Target, a fibronectin type-III domain-containing protein from Monodopsidaceae (possibly just one domain of it): MTPEVLLPPEEPRFVAAEDTSIRVEWDAVDTLRYRIQYKEYLQSWEEAAQVDVPSGQNRMVAALPDLQPCATYCVRLVAVDEDGLESPPGPEIFVDTQAANCTPKHKKACCIC

Starting nanobody (VHH, 122 residues): QVQLVETGGGLVQAGGSLRLSCAASGNISSFAIMGWYRQAPGKQRELVAAIYSDGNTNYADSVQGRFTISRDNAKNAVYLQMNSLTPEDTAVYFCNALRPAIPGGGSYYAYWGQGTQVTVSS

The predicted pose of the binder on its target:
């Protein structure tokens, strides 16, 4: 009897960043839940935070909260099946949060960290 | 379009040294961050050392003081000098480079080499 193997998900796609949050998207499989694992660039994955995302539509969008401004984050997905079996993690992406004090009327200043 | 090629891996005795090289097909000055990662069997790929465009460096705790990352823009290469090697340093080592997707835009294109095996025997 061979064990069930859940394939790693795709890399997430960057949508947008603010000073303390990042939004990402991916294409979901209907029967799977997802965990978004994320860390600052210099942290190990053992220190990473995660967000559990419930089952959803084909395209999923999620926000990563409570991030540090002006920091580089690594973000990756893990799939979870109906029995709670986790996949290996998918490929990571690299994204920056914006600087603090970035407001719409000061948009040009937000491009400088 | 950018290719990263690692060389310098091999078999070495504990206490020995190796120097890894990463040659880039594009101009390395365009990368904001370059680094070395490693993946041992059954483990996750983890950052070993990073070098930023301003020349600052960071290291994993397990290699601090033994490994040195450097870059040479004239040779279009990044290096990892590995001293005082132990069997726990045995892994496939990967070169990584991050280029901003758009200036000030918040996301990076990431480029990875194929990896080079480092084996440290006791």
């Amino acid at each position: 009897m061979t064990p069930e193997v859940l394939l790693p998900p795709e890399e997430p796609r960057f949508v947008a960043a603010e000073d303390t949050s990042i939004r990402v998207e991916w294409d979901a499989v209907d029967t799977l839940r997802y965990r978004i694992q994320y860390k600052e660039y210099l942290q190990s994955w053992e220190e990473a935070a995660q967000v559990d995302v419930p089952s959803g539509q084909n395209r999923m969008v999620a926000a990563l909260p409570d991030l540090q401004p002006c920091a580089t984050y690594c973000v990756r997905l893990v799939a979870v099946d109906e029995d709670g079996l986790e996949s290996p993690p998918g490929p990571e992406i690299f994204v920056d949060t914006q600087a603090a004090n970035c407001t719409p009327k000061h948009k040009k200043a937000c491009c400088i960290c | 379009q950018v290719q990263l090629v690692e060389t310098g891996g091999g078999l070495v005795q504990a206490g020995g040294s190796l120097r890894l090289s990463c040659a880039a097909s594009g101009n390395i000055s365009s990368f904001a961050i370059m680094g070395w990662y490693r993946q041992a069997p059954g483990k996750q790929r983890e950052l070993v050392a990073a070098i930023y465009s301003d020349g600052n460096t960071n290291y994993a705790d397990s290699v601090q003081g033994r490994f040195t990352i450097s870059r040479d823009n004239a040779k279009n290469a990044v290096y990892l000098q590995m001293n005082s090697l132990t069997p726990e340093d045995t892994a496939v080592y990967f070169c990584n480079a991050l280029r901003p997707a758009i200036p000030g835009g918040g996301s990076y294109y990431a480029y990875w080499g194929q990896g080079t095996q480092v084996t440290v025997s006791s």

Numbering runs sequentially along each chain and follows no antibody scheme. The site on the target spans strand residues F14, A17, T72, R76, F94, V95 and D96, loop residues Y41, L42, S44, P89, E92 and Q98, and helical W45 and E46.

At the start, the nanobody's CDR3 pairs backbone to backbone with the target, G106 with D96 and Y108 with F94. Binder L98, Y108, A110 and W112 surround the F94 ring, and S107 rests against target F14. Binder I33, L47, A50 and N58 cover the target's Y41/L42 loop, while framework Q44 hydrogen-bonds to target R76.

All structures and effects here are computed, by comparing modelled interfaces, and none is measured.

## Round 1: A50R + Y108W + A110S

This combination is predicted to impair binding severely. Originally, A50 in CDR2 touches target Y41, while Y108 and A110 in CDR3 lie against F94. The variant has no reliable modelled pose. Crowding by arginine or tryptophan is plausible, but the edits cannot be separated.

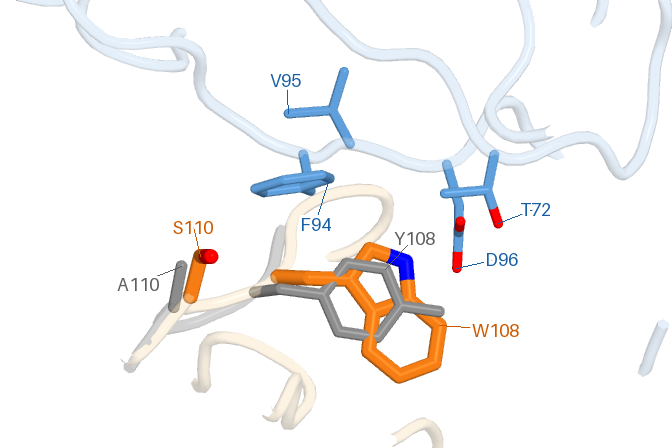
Y108W and A110S overlaid on the earlier pose near target F94 and D96, with old side chains gray, new ones orange and target residues blue. The close-ups each come from a single predicted structure, whose polar contacts are dashed; a bond that most other predictions lack is treated as absent in the text.

## Round 2: Y108R

Y108R scores below the current lead. The tyrosine contacts both target F94 and D96 and hydrogen-bonds to the latter. Arginine keeps the backbone bond to F94, forms a salt bridge with D96 and hydrogen-bonds to T72, but no longer stacks against F94. The pose shifts, bringing binder Q44 to target P89 and binder L98 to Y41. The new contacts apparently do not make up for the lost ring.

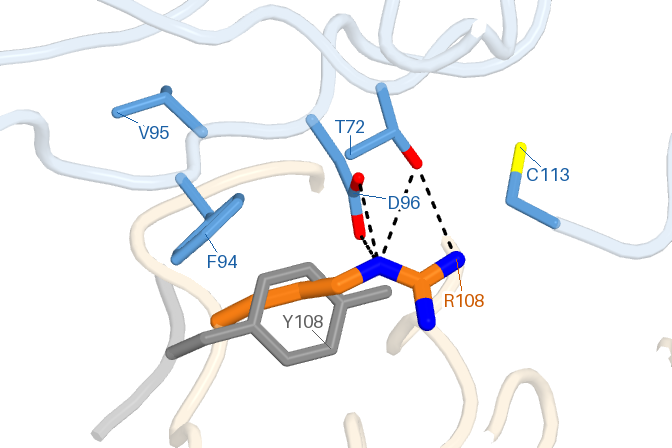
Y108R beside target T72, F94 and D96.

## Round 3: L98V

With L98V, predicted binding is sharply reduced. This CDR3 leucine sits against target F94, and with valine the complex cannot be modelled with confidence. Valine is shorter and branches next to the backbone, so it may fall short of the ring or disturb the base of the loop.

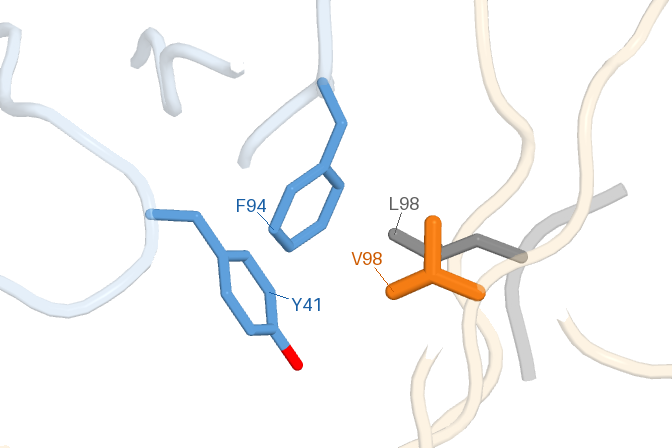
L98V with target Y41 and F94.

## Round 4: Y108E

The Y108E variant is predicted to bind much more weakly. No dependable pose emerges, but the chemistry suggests a reason. Glutamate removes the ring that covers target F94 and puts a negative charge where tyrosine hydrogen-bonds to the acidic D96.

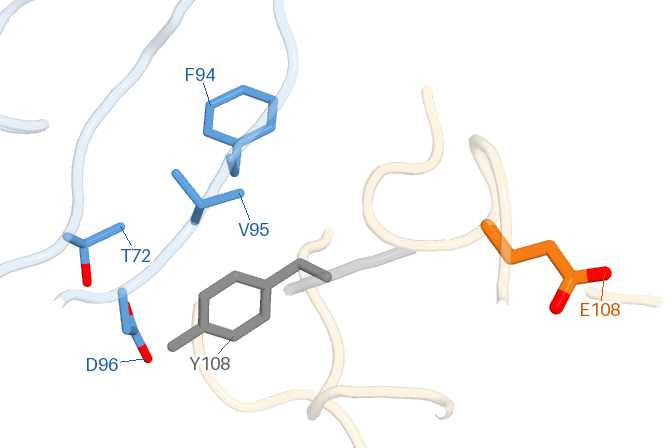
Y108E laid onto the earlier pose, near target F94 and D96.

## Round 5: Y52V

Predicted binding is essentially unchanged by Y52V. The CDR2 tyrosine only grazes target Y41 and L42, and valine makes no lasting contact, so there seems little to lose here. The starting design remains the current lead.

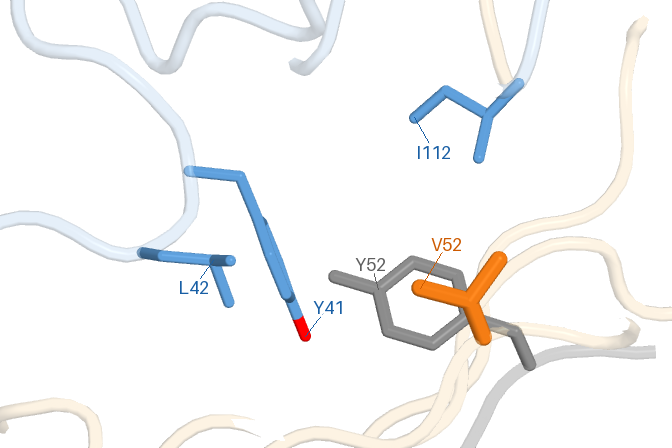
Y52V near target Y41 and L42.

## Round 6: P100R

P100R is predicted to improve binding. The CDR3 proline has no persistent contact with the target, whereas arginine forms a salt bridge with D96. Unlike round 2, this supplies a positive charge while leaving Y108 in place, which probably explains the gain, though removing a proline may also change the loop's flexibility. The edit is carried forward.

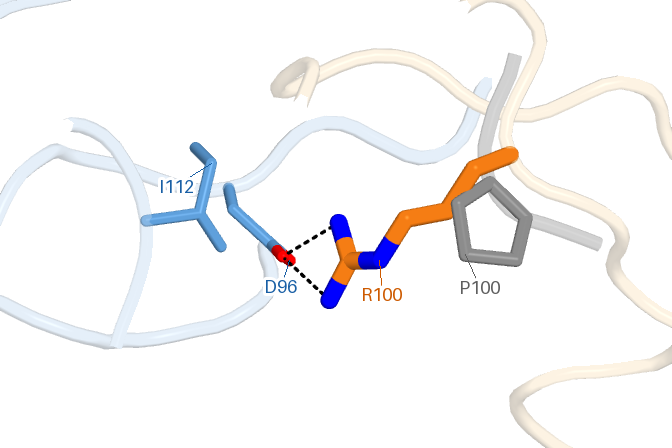
P100R with target D96 and I112.

## Round 7: Y52I + L98F + A110K

Together these score far below the current lead, and the model offers no trustworthy pose. Binder Y52 is peripheral, but L98 and A110 both touch target F94. Enlarging both, and adding a charge, could overfill the space around that ring, although no edit is tested alone here.

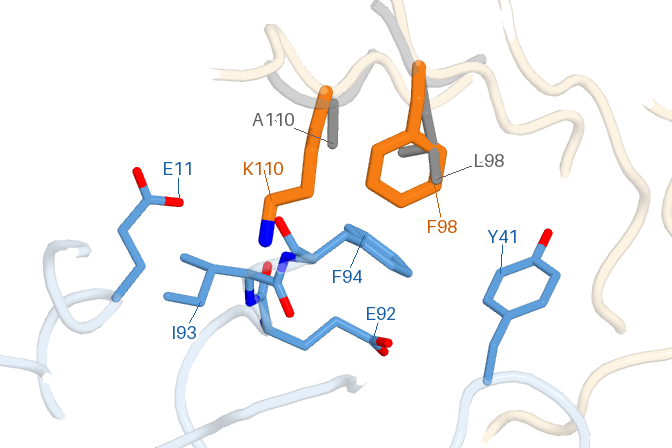
L98F and A110K superimposed on the earlier pose, around target Y41, E92 and F94.

## Round 8: L98A + G106L + S107T

This trio is predicted to weaken binding greatly. It alters three CDR3 contacts at once: L98 with target F94, the G106 backbone with D96, and S107 with F14. The resulting pose is too uncertain to read. Shortening L98 is a suspect, given round 3, but the other edits may contribute.

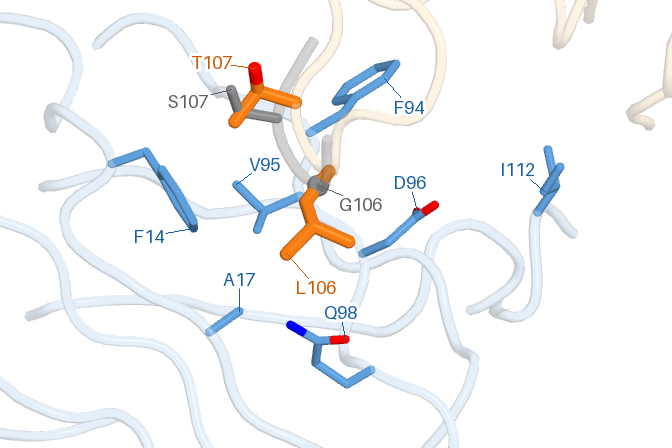
G106L and S107T near target F14, D96 and Q98.

## Round 9: G106S

With G106S the nanobody is predicted to bind more tightly. Glycine offers only its backbone bond to target D96. Serine keeps that, nestles against F14 and D96, and adds hydrogen bonds to the D96 backbone and to target Q98. A small polar side chain seems to reinforce the existing pairing. The current lead now carries P100R + G106S.

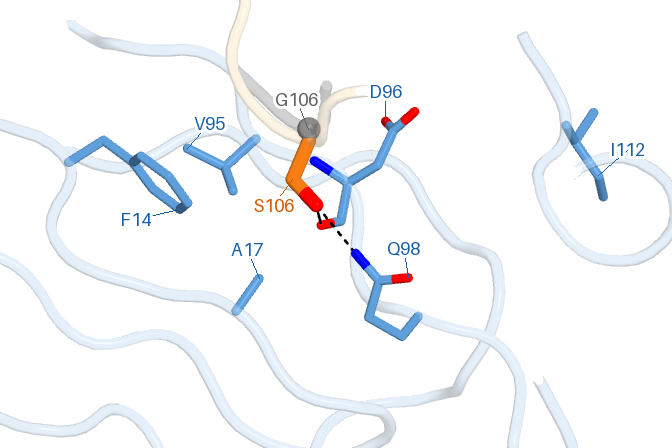
G106S among target F14, D96 and Q98.

## Round 10: A110F

Predicted binding drops steeply with A110F. Alanine already touches target F94, and the phenylalanine variant yields no credible pose. Pairing aromatic rings can be favorable, but only where they fit, and this part of CDR3 probably lacks the room.

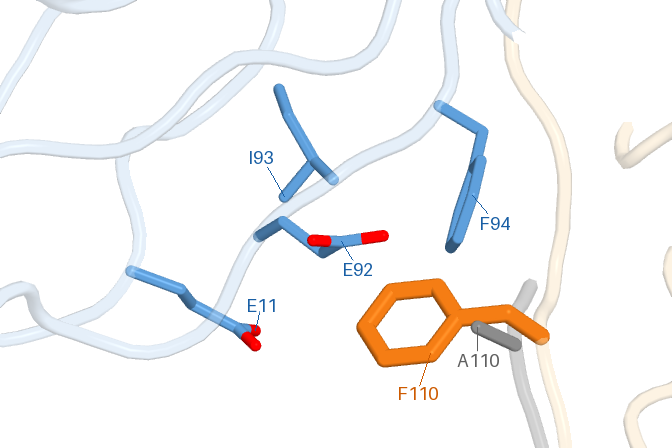
A110F beside target E92, I93 and F94.

## Round 11: S107T

S107T is predicted to impair binding. Both serine and threonine rest against target F14, so the contacts do not explain the loss. The extra methyl group might strain CDR3 between the backbone-paired positions 106 and 108.

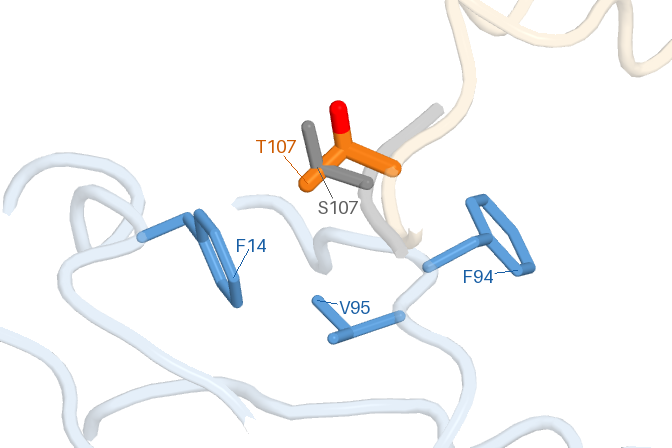
S107T with target F14, F94 and V95.

## Round 12: N58Q

N58Q scores about level with the current lead. Either amide at this CDR2 position lies against target L42, and a new contact between binder Q44 and target W45 brings no evident benefit. N58 is kept.

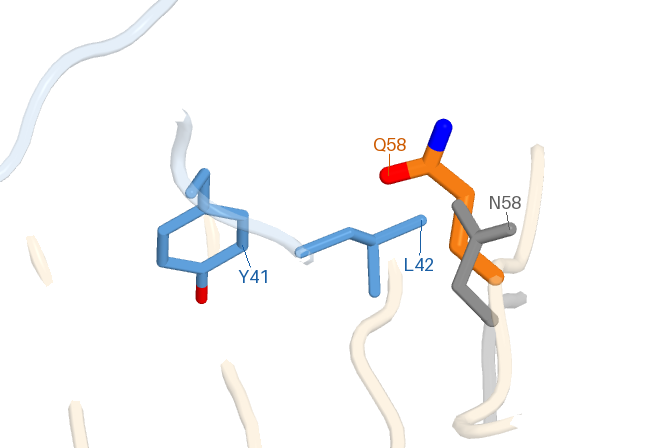
N58Q next to target Y41 and L42.

## Round 13: Y108E

Repeated on the current lead, Y108E is again predicted to bind far more weakly, with no reliable pose. R100 and S106 do not compensate for it. As before, the likely causes are the missing ring at target F94 and repulsion from D96.

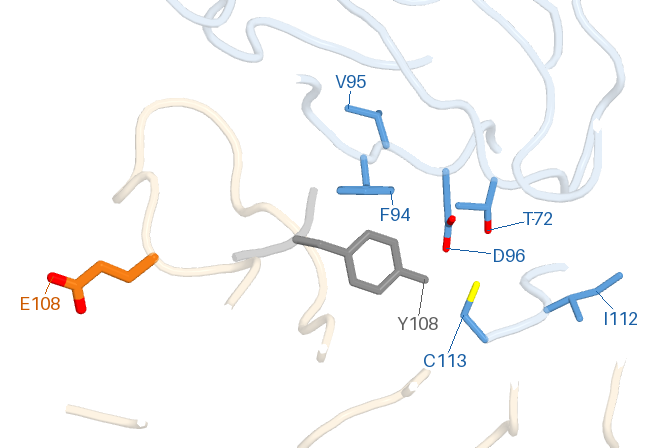
Y108E overlaid on the earlier pose, near target T72, F94 and D96.

## Round 14: A32M

A32M leaves predicted binding about where it was. Neither alanine nor the longer methionine at this CDR1 position engages the target consistently, and the edit is not retained.

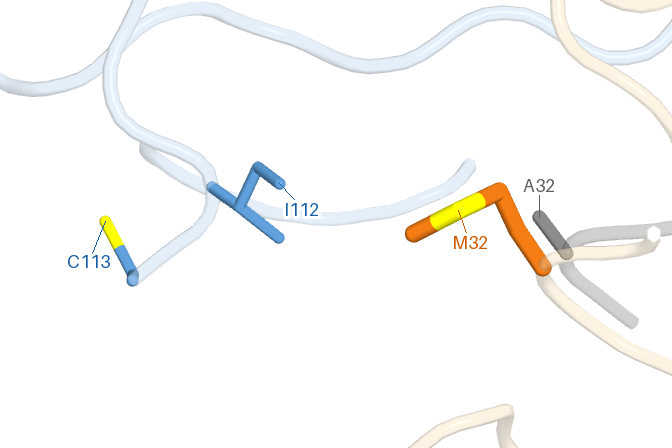
A32M with target I112 and C113.

## Round 15: Y52F + R100M + S106T

Predicted binding is roughly unchanged by this set. Binder F52 settles against target Y41, which the tyrosine only brushes. M100 gives up the salt bridge and hardly reaches D96. T106 keeps the backbone pairing with D96 and trades F14 for A17, but loses serine's additional hydrogen bonds.

Gains and losses may cancel, though the individual effects are unknown. The salt bridge is evidently dispensable in this combination. The current lead stays.

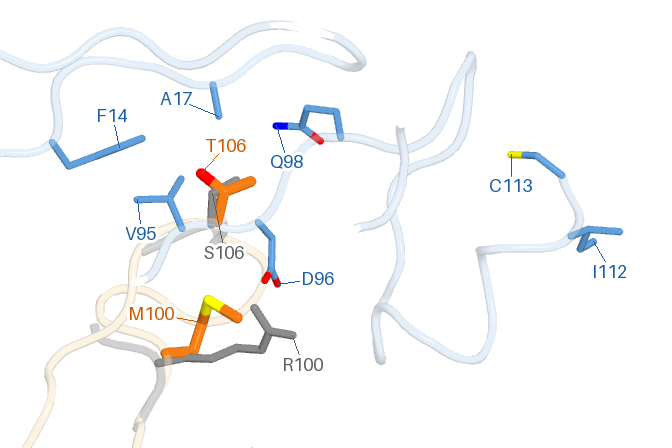
S106T and R100M near target F14, A17, D96 and Q98.

## Round 16: G104I + Y108L + A110I

This variant scores far below the current lead. In CDR3, position 104 goes from no steady contact to a backbone bond with target C110 and contacts with C111 and C113. L108 keeps the backbone bond to F94 and touches T72, F94, V95 and D96, but cannot make tyrosine's hydrogen bond to D96. I110 still meets F94.

Elsewhere, binder Y52 gains target L42 as L47 loses it, W112 leaves F94, and S106 loses its extra bond to the D96 backbone. The new hydrophobic contacts seem to come at the expense of the established fit, with no single edit clearly responsible.

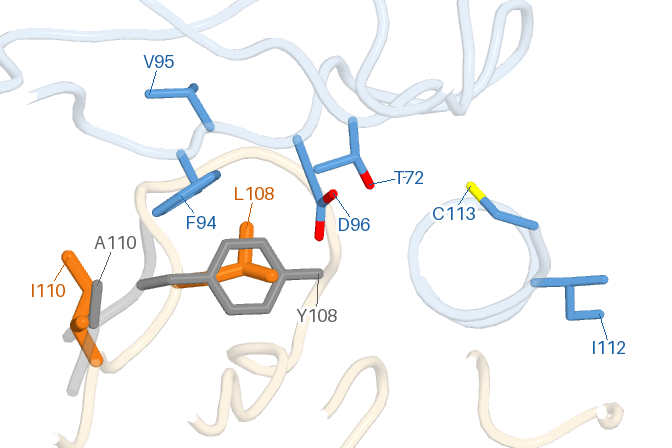
Y108L and A110I against target T72, F94, V95 and D96.

## Round 17: S106E

S106E scores much the same as the current lead. Glutamate keeps the backbone pairing with target D96, the contacts with F14 and D96, and a hydrogen bond to Q98. It loses serine's extra bond to the D96 backbone but reaches A17. An acid is tolerated here, unlike at 108, perhaps because its charge can point toward Q98. S106 is kept.

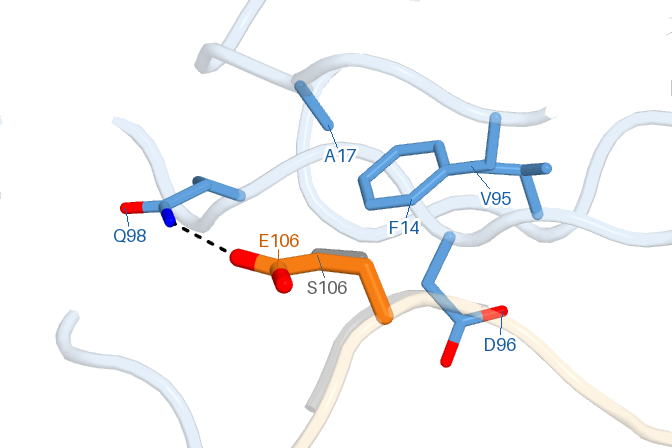
S106E among target F14, A17, D96 and Q98.

## Round 18: L98R

L98R is predicted to impair binding heavily, and the complex has no convincing pose. Arginine puts a long, charged side chain where leucine makes a nonpolar contact with target F94. Taken with round 3, this suggests that both shape and hydrophobicity matter here.

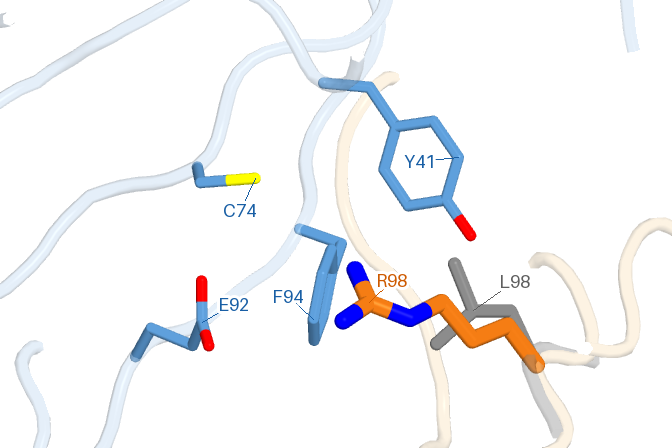
L98R laid onto the earlier pose, near target Y41, E92 and F94.

## Round 19: A32N + I102T + A110S

Predicted binding is improved by these three edits, and all are carried forward. Binder positions 32 (CDR1) and 102 (CDR3) have no steady target contact before or after, and S110 touches F94 as alanine does. The contacts therefore do not explain the gain, and no single edit can take the credit. The presence of A110S does suggest that the loss in round 1 came from the edits accompanying it.

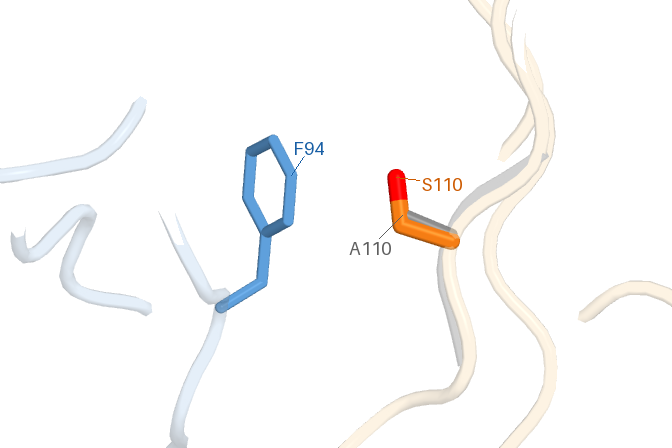
A110S beside target F94.

## The final design

The best design overall comes from round 19. It carries A32N + P100R + I102T + G106S + A110S and is predicted to bind far more tightly than the start, with a confidently modelled interface.

Final sequence: QVQLVETGGGLVQAGGSLRLSCAASGNISSFNIMGWYRQAPGKQRELVAAIYSDGNTNYADSVQGRFTISRDNAKNAVYLQMNSLTPEDTAVYFCNALRRATPGGSSYYSYWGQGTQVTVSS

The starting contacts persist, joined by those of R100 and S106. Binder framework E46 also touches target S44 and W45 and hydrogen-bonds to the W45 backbone.

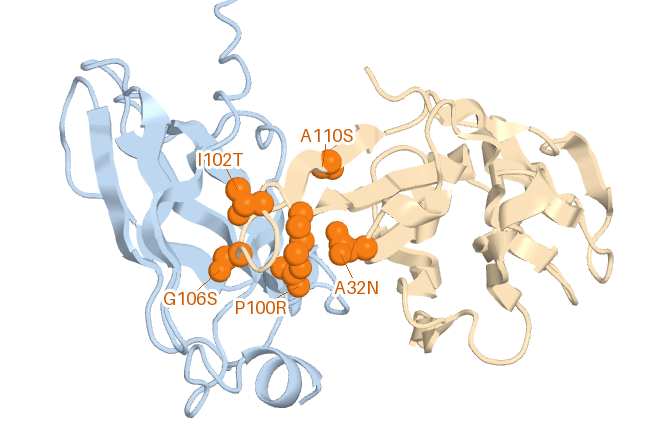
The final complex, with the target pale blue, the binder pale orange and side chains that differ from the start as orange spheres.

## What this target wants

The predictions favor a CDR3 that pairs with the target's F94 to D96 strand through the backbones of positions 106 and 108, and fits closely around F94. They favor leucine at 98, tyrosine at 108 and a small residue, alanine or serine, at 110, with framework W112 completing the cluster. Tyrosine appears to suit 108 because it both covers F94 and hydrogen-bonds to D96.

Around target D96 and Q98, the predictions favor polar additions: arginine at 100 for a salt bridge, and serine at 106, where glutamate does about as well. Serine is preferred to threonine at 107, against target F14.

On the target's Y41/L42 loop, the tested changes at binder 52 and 58 make little predicted difference on their own. Binder I33, L47 and A50 also contact that loop, and Q44 bonds to target R76, but none is varied alone, so their preferences remain open.

The predictions argue against shortening or charging binder 98, replacing Y108 (above all with an acid), and putting a bulky residue at 110. They also give no reward for new hydrophobic contacts with the target's C-terminal tail when the fit around F94 is disturbed.